# Side-chain changes in a minibinder for PhoP

The target is the virulence transcriptional regulatory protein PhoP of Salmonella typhi.

Target sequence: MMRVLVVEDNALLRHHLKVQLQDSGHQVDAAEDAREADYYLNEHLPDIAIVDLGLPDEDGLSLIRRWRSSDVSLPVLVLTAREGWQDKVEVLSSGADDYVTKPFHIEEVMARMQALMRRNSGLASQVINISPFQVDLSRRELSVNEEVIKLTAFEYTIMETLIRNNGKVVSKDSLMLQLYPDAELRESHTIDVLMGRLRKKIQAQYPHDVITTVRGQGYLFELR

Starting binder sequence: SFLEILFYLVKDEFPNLNEAQARELHRRIINNPEFQRIYRNFQEELARLKAAGDEAGIEENLDKFSDQLFDLMERMYDEFMQ

Structure prediction before any mutation:
């Protein structure tokens, strides 16, 4: 199961993609324009994006280029009506990982999406290393200097999210959605309380503060 | 609200509790006078620190509340499971 961001302004196609992806067991955020896509990207932390180039507010290639210049690395599959070889070169040069030409069969979109996810998962280690921190994704364990820190399910989920986004601010709302996908939490102190707990557990093994509070925005993991 | 979300913190901290046990422990915590005092003090101090623009104080207040909350939760859990 993955969280998929679909960026498509055509309501019928957007709905069709959403339903087909949900029927395949994925969580789907469906954006109709670049502004909503940016919101979902930053607040819901998708694993992959499917982006139509013909957006009403910003050209889809411009959107992808902006994401890549901001160090957003998630796999991007483009939907395009452009059929020329020069247009395909431009799509891949924007930082997109693959494309599908319209009209398309949904099975092709699904197969290419899954291939991109396999490349990211199958070629990458199941361990994230940001020395001295290590996250073992298969065991759901955090360690510092090879010593495992005992975390609850919520604490692990927060730490994995922060470490995957090393050096980037993650909002409280984004963290709450990782814990409670259907959370309607405003003015909740839950994330703040868990951060206090996390800091204490980490400091027992690594006596430096690696979680920074960014006022009004959220939290980030950073060494030093 | 935080009181409502506290139920999920109880379940996360004590995963061996079934649903009924977690709801009862949650009920006991939110009605516990020590919890009510800790939470009230946290909220009042937070409001004061925000008005003063004291960012370091806000973080210390959150850390203090977290320590007090989890210490109380563990004590009440131990009594609950005796």

All structures and changes in binding described here are computed predictions, not measurements.

## Contacts from helices 1, 3 and 4

The first trial makes the mutation Leu9Ser in binder helix 1, where leucine rests against target Phe154, Thr190 and Leu194. Predicted recognition of PhoP remains intact relative to the reference, the best design so far, which stays the starting sequence. Serine only grazes target Tyr180 and Leu194, but binder Phe2, Ile5 and Ser66 gain contacts that may compensate.

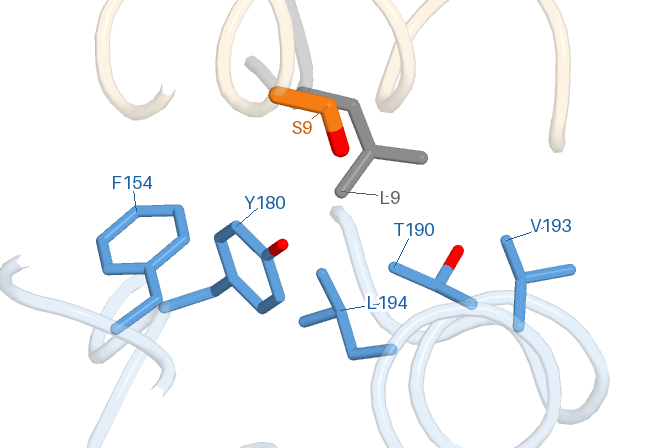
Leu9Ser, with the old side chain gray, the new one orange, and target Phe154, Tyr180, Thr190, Val193 and Leu194 blue. Throughout, dashed lines are the polar contacts of just the one model drawn; the text goes by what most predictions agree on, which may be fewer bonds.

Asp63Ser changes a helix 4 residue that brushes target Gly196. According to the structural model, binding is essentially unaffected. Serine makes no lasting contact, suggesting that the aspartate contributes little.

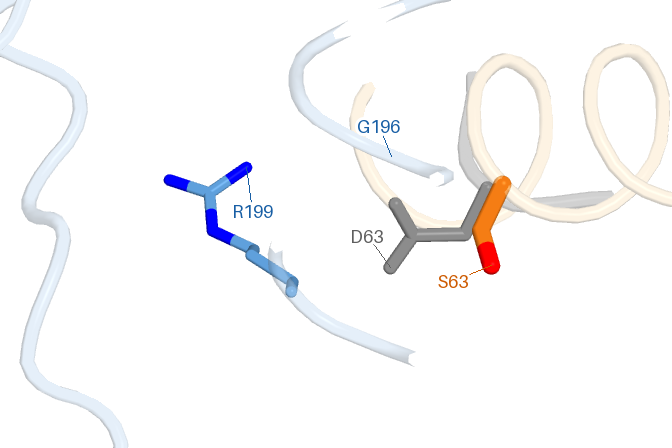
Asp63Ser beside target Gly196 and Arg199.

Phe42Gln and Ser66Met come together. Binder Phe42, in helix 3, lies against target His189, while binder Ser66 touches target Val193 and hydrogen-bonds to its backbone. The variant is dropped: it is predicted to bind far worse. No reliable bound arrangement emerges. Methionine may crowd a close approach between helices, but either mutation could be responsible.

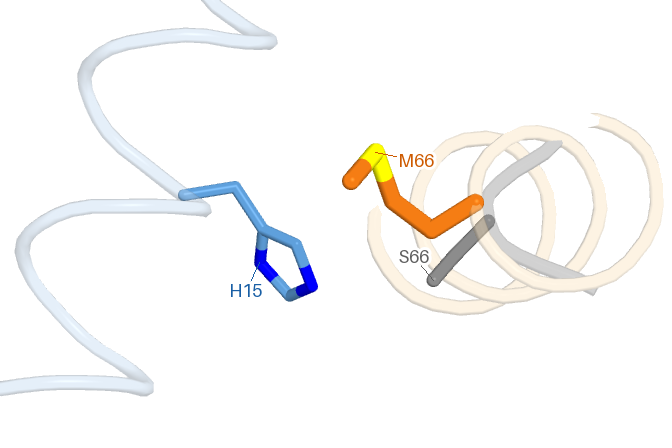
Ser66Met, with the old binder superimposed on the new pose and target His15 shown.

Tyr8Trp enlarges a helix 1 ring that contacts target Phe154 and Tyr180. When it is introduced into the reference, predicted binding weakens. Tryptophan keeps both partners, but binder Leu9 loses target Thr190, so the larger ring may fit awkwardly.

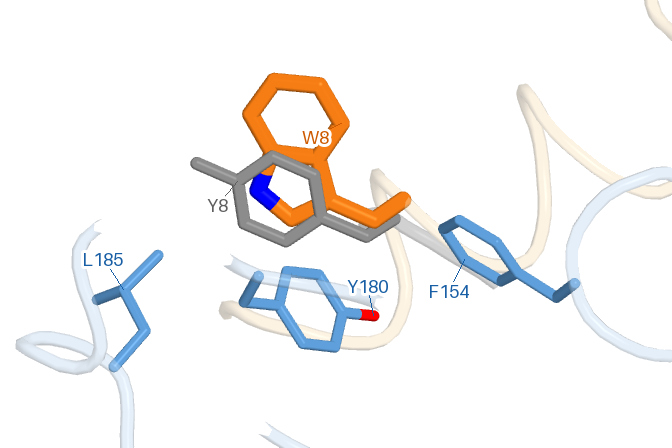
Tyr8Trp with target Phe154, Tyr180 and Leu185.

Tyr8Val replaces the same ring with a small, branched side chain. Computed binding strength seems level with the reference, which keeps tyrosine. Valine retains only target Phe154, while binder Glu74 gains a salt bridge to target Arg197. Binder Leu9 loses the same contact as before, so bulk is the likelier explanation for the tryptophan result.

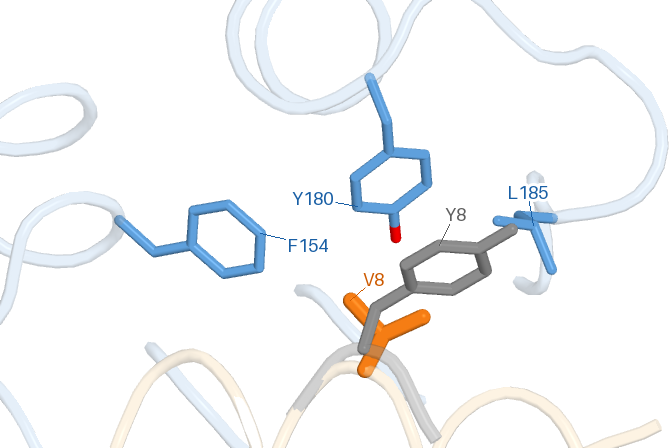
Tyr8Val with target Phe154, Tyr180 and Leu185.

## Helix 4 and its surroundings

The next trial combines Glu59Asp and Asp63Gln. Binder Glu59 forms a salt bridge with target Arg199 and a hydrogen bond with target Thr213; binder Asp63 scarcely reaches target Gly196. In this variant, predicted recognition is far better, and it becomes the reference.

Asp59 now pairs with target Arg215, Gln63 lies against target Gly196 and hydrogen-bonds to its backbone, and binder Glu74 bridges to target Arg197. Glycine leaves the backbone accessible, and glutamine plausibly reaches it where the shorter aspartate and serine cannot. Neither mutation is tested alone, however, so the credit belongs to the pair.

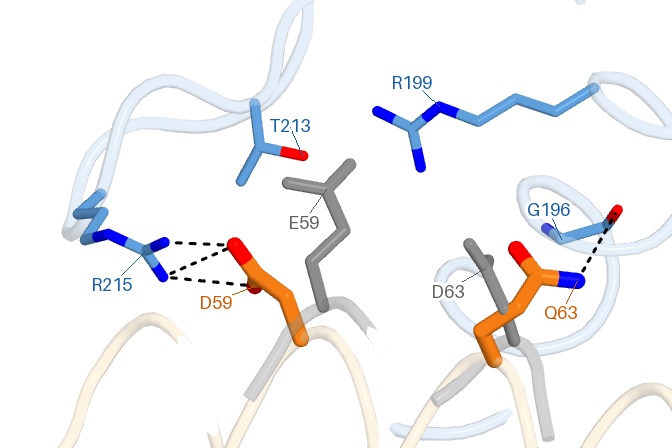
Glu59Asp and Asp63Gln with target Gly196, Arg199, Thr213 and Arg215.

Phe65Tyr adds a hydroxyl to a helix 4 ring that touches target Val193. The model indicates that this decreases binding. The ring keeps its partner, but binder Leu9 loses target Thr190 and the Glu74 salt bridge disappears. A polar hydroxyl may be poorly accommodated in this nonpolar contact.

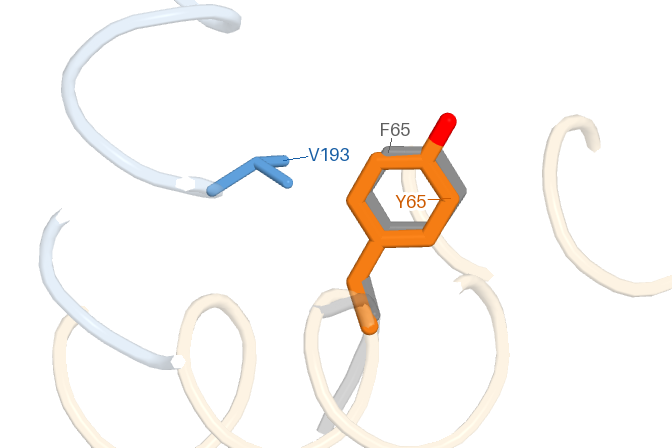
Phe65Tyr beside target Val193.

Leu46Tyr alters a helix 3 residue in glancing contact with target His189. The variant brings no real gain or loss in predicted binding and is set aside. Tyrosine settles against the histidine while binder Phe2 loses contact with it, so one interaction may simply replace another.

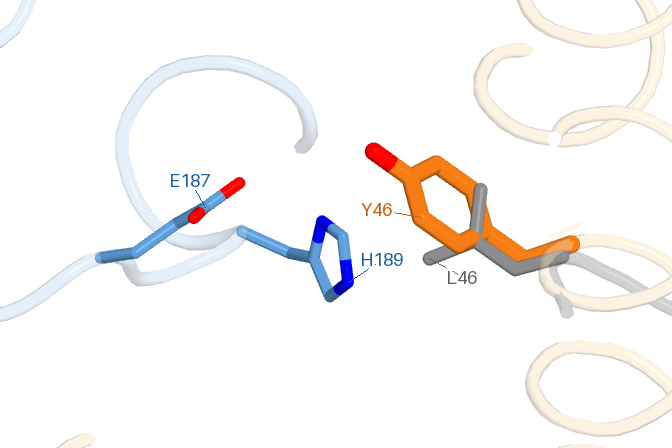
Leu46Tyr with target Glu187 and His189.

Ser1His is paired with Glu55Tyr. The binder's terminal Ser1 skims target Glu187, while Glu55, in helix 4, engages target Arg215 through packing, a backbone hydrogen bond and a salt bridge. With both mutations in the reference, modelled binding is weakened. His1 rests on target Glu187, and Tyr55 keeps only the packing against the arginine. Losing the charge pair is a plausible cause, though the two effects cannot be separated.

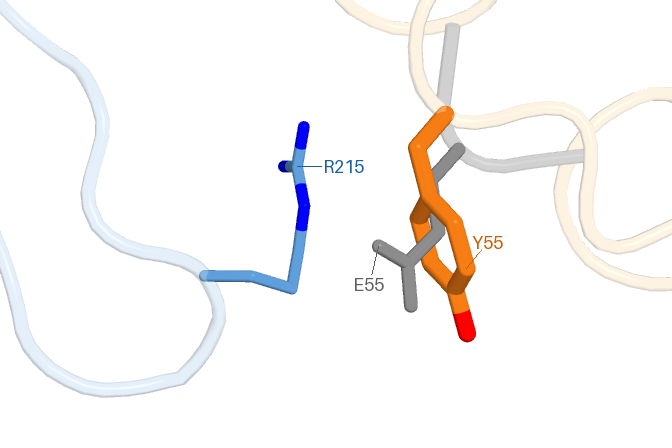
Glu55Tyr beside target Arg215.

Glu55Asp shortens that same partner of target Arg215 while preserving its charge. Predicted binding strength seems slightly higher than for the reference, and the mutation is carried forward. Aspartate makes only marginal contact with the arginine in this model, so the contacts do not explain the small gain.

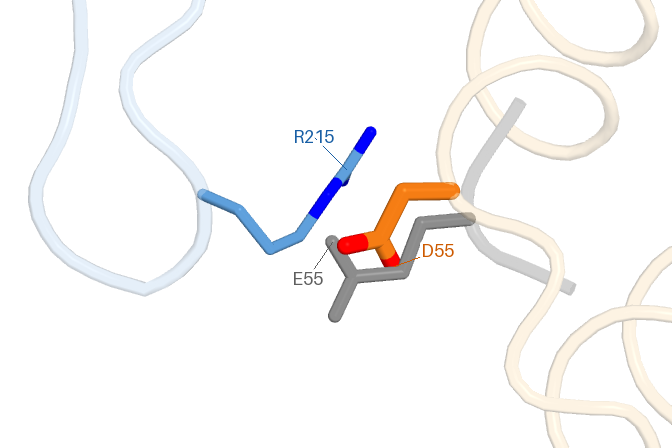
Glu55Asp beside target Arg215.

Phe42Leu and Phe70Val remove two binder rings, the first lying on target His189 and the second on target Val193 and Arg197. In this variant, predicted recognition is far poorer. The binder cannot be placed with confidence. Smaller side chains may leave gaps at the interface or within the binder's fold, but neither mutation can be blamed alone.

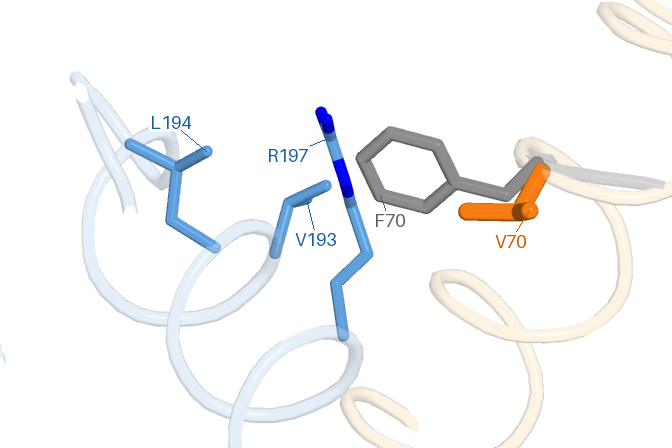
Phe70Val with target Val193, Leu194 and Arg197.

## Around target Ser188, His189 and Thr190

Ile5Glu puts a charge in helix 1, where isoleucine leans on target Thr190. According to the model, it increases binding, and the variant becomes the reference. Glutamate hydrogen-bonds to target Ser188 and Thr190. These hydroxyl-bearing residues probably suit a carboxylate better than a hydrocarbon.

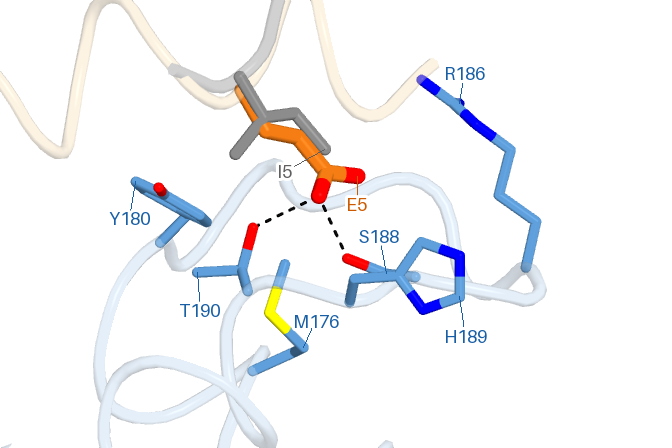
Ile5Glu with target Met176, Tyr180, Arg186, Ser188, His189 and Thr190.

Glu5Phe exchanges that hydrogen-bonding side chain for an aromatic ring. The variant is dropped, as it is expected to bind worse. Phenylalanine instead contacts target Met176, Tyr180 and Ala183, and binder Glu74 loses its salt bridge. The new packing apparently fails to repay the lost polar interactions, consistent with glutamate also outranking isoleucine.

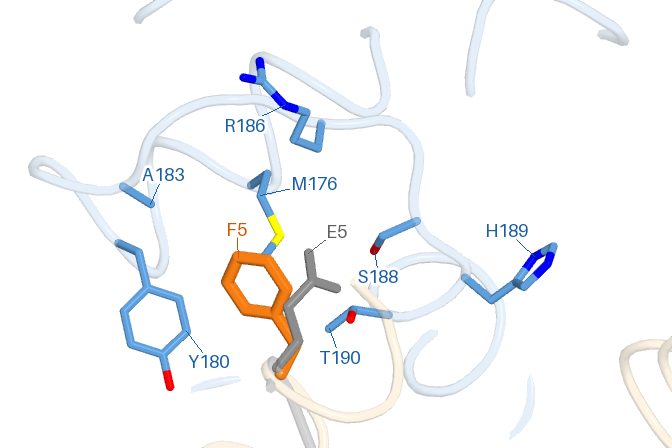
Glu5Phe with target Met176, Tyr180, Ala183, Arg186, Ser188, His189 and Thr190.

Lys50Glu accompanies Leu62Phe. Binder Lys50, in helix 3, has no persistent target contact, while Leu62, in helix 4, touches target Asp192. When both enter the reference, predicted binding is essentially unchanged, and neither is kept. Glu50 stays out of contact, and Phe62 adds target His189 and Val193. Meanwhile, binder Phe42 loses the histidine, and binder Glu5 switches to target Tyr180 and Arg186. The gains and losses may cancel.

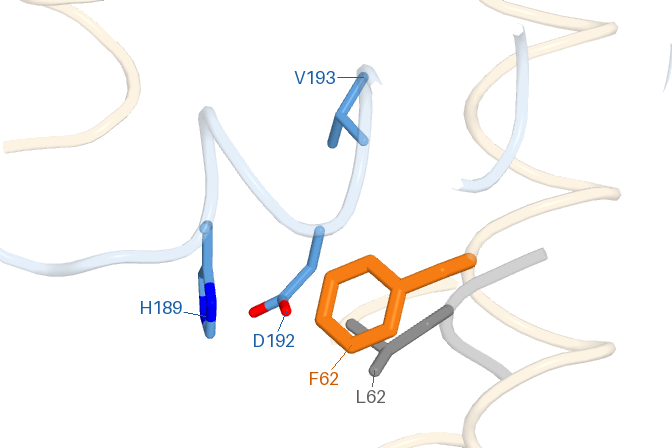
Leu62Phe with target His189, Asp192 and Val193.

## The interface as a whole

The best design carries Ile5Glu, Glu55Asp, Glu59Asp and Asp63Gln. It is predicted to bind far better than the start, with a confidently modelled interface.

Final binder sequence: SFLEELFYLVKDEFPNLNEAQARELHRRIINNPEFQRIYRNFQEELARLKAAGDDAGIDENLQKFSDQLFDLMERMYDEFMQ

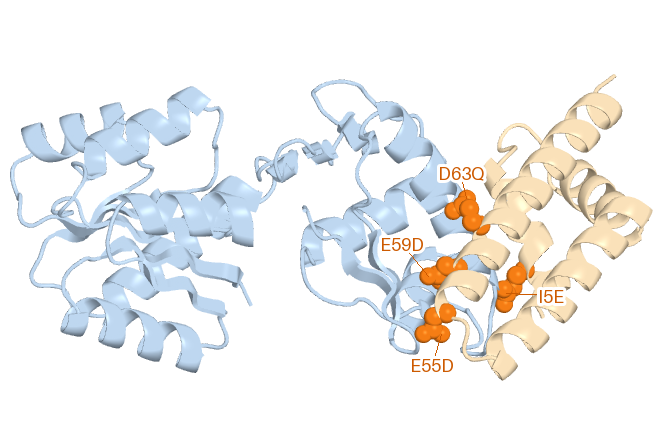
The final complex, with PhoP pale blue, the binder pale orange, and side chains that differ from the start as orange spheres.

On binder helix 1, the predictions favor glutamate over a hydrophobic residue at position 5, facing target Ser188 and Thr190. Binder Tyr8 and Leu9 cover target Phe154, Tyr180 and Leu194, though each tolerates a smaller replacement. Binder Asp12, never varied, hydrogen-bonds to target Thr152 and the adjacent backbone.

On helix 4, they favor aspartates at 55 and 59, both paired with target Arg215 in the final model, together with glutamine at 63 to reach the backbone of target Gly196. Binder Phe65, Ser66, Leu69 and Phe70 surround target Val193, while Phe42 from helix 3 covers target His189. The untested binder acids Glu13 and Glu74 pair with target Arg197, and Asp67 with target Lys200.

The predictions disfavor tryptophan at binder position 8 and tyrosine at 65. Paired mutations also suggest, less certainly, keeping the acid at 55, a small residue at 66 and the rings at 42 and 70. Overall, they favor preserving the nonpolar center and placing polar side chains of suitable length around it, since added aromatic bulk brings no predicted gain wherever it is tried.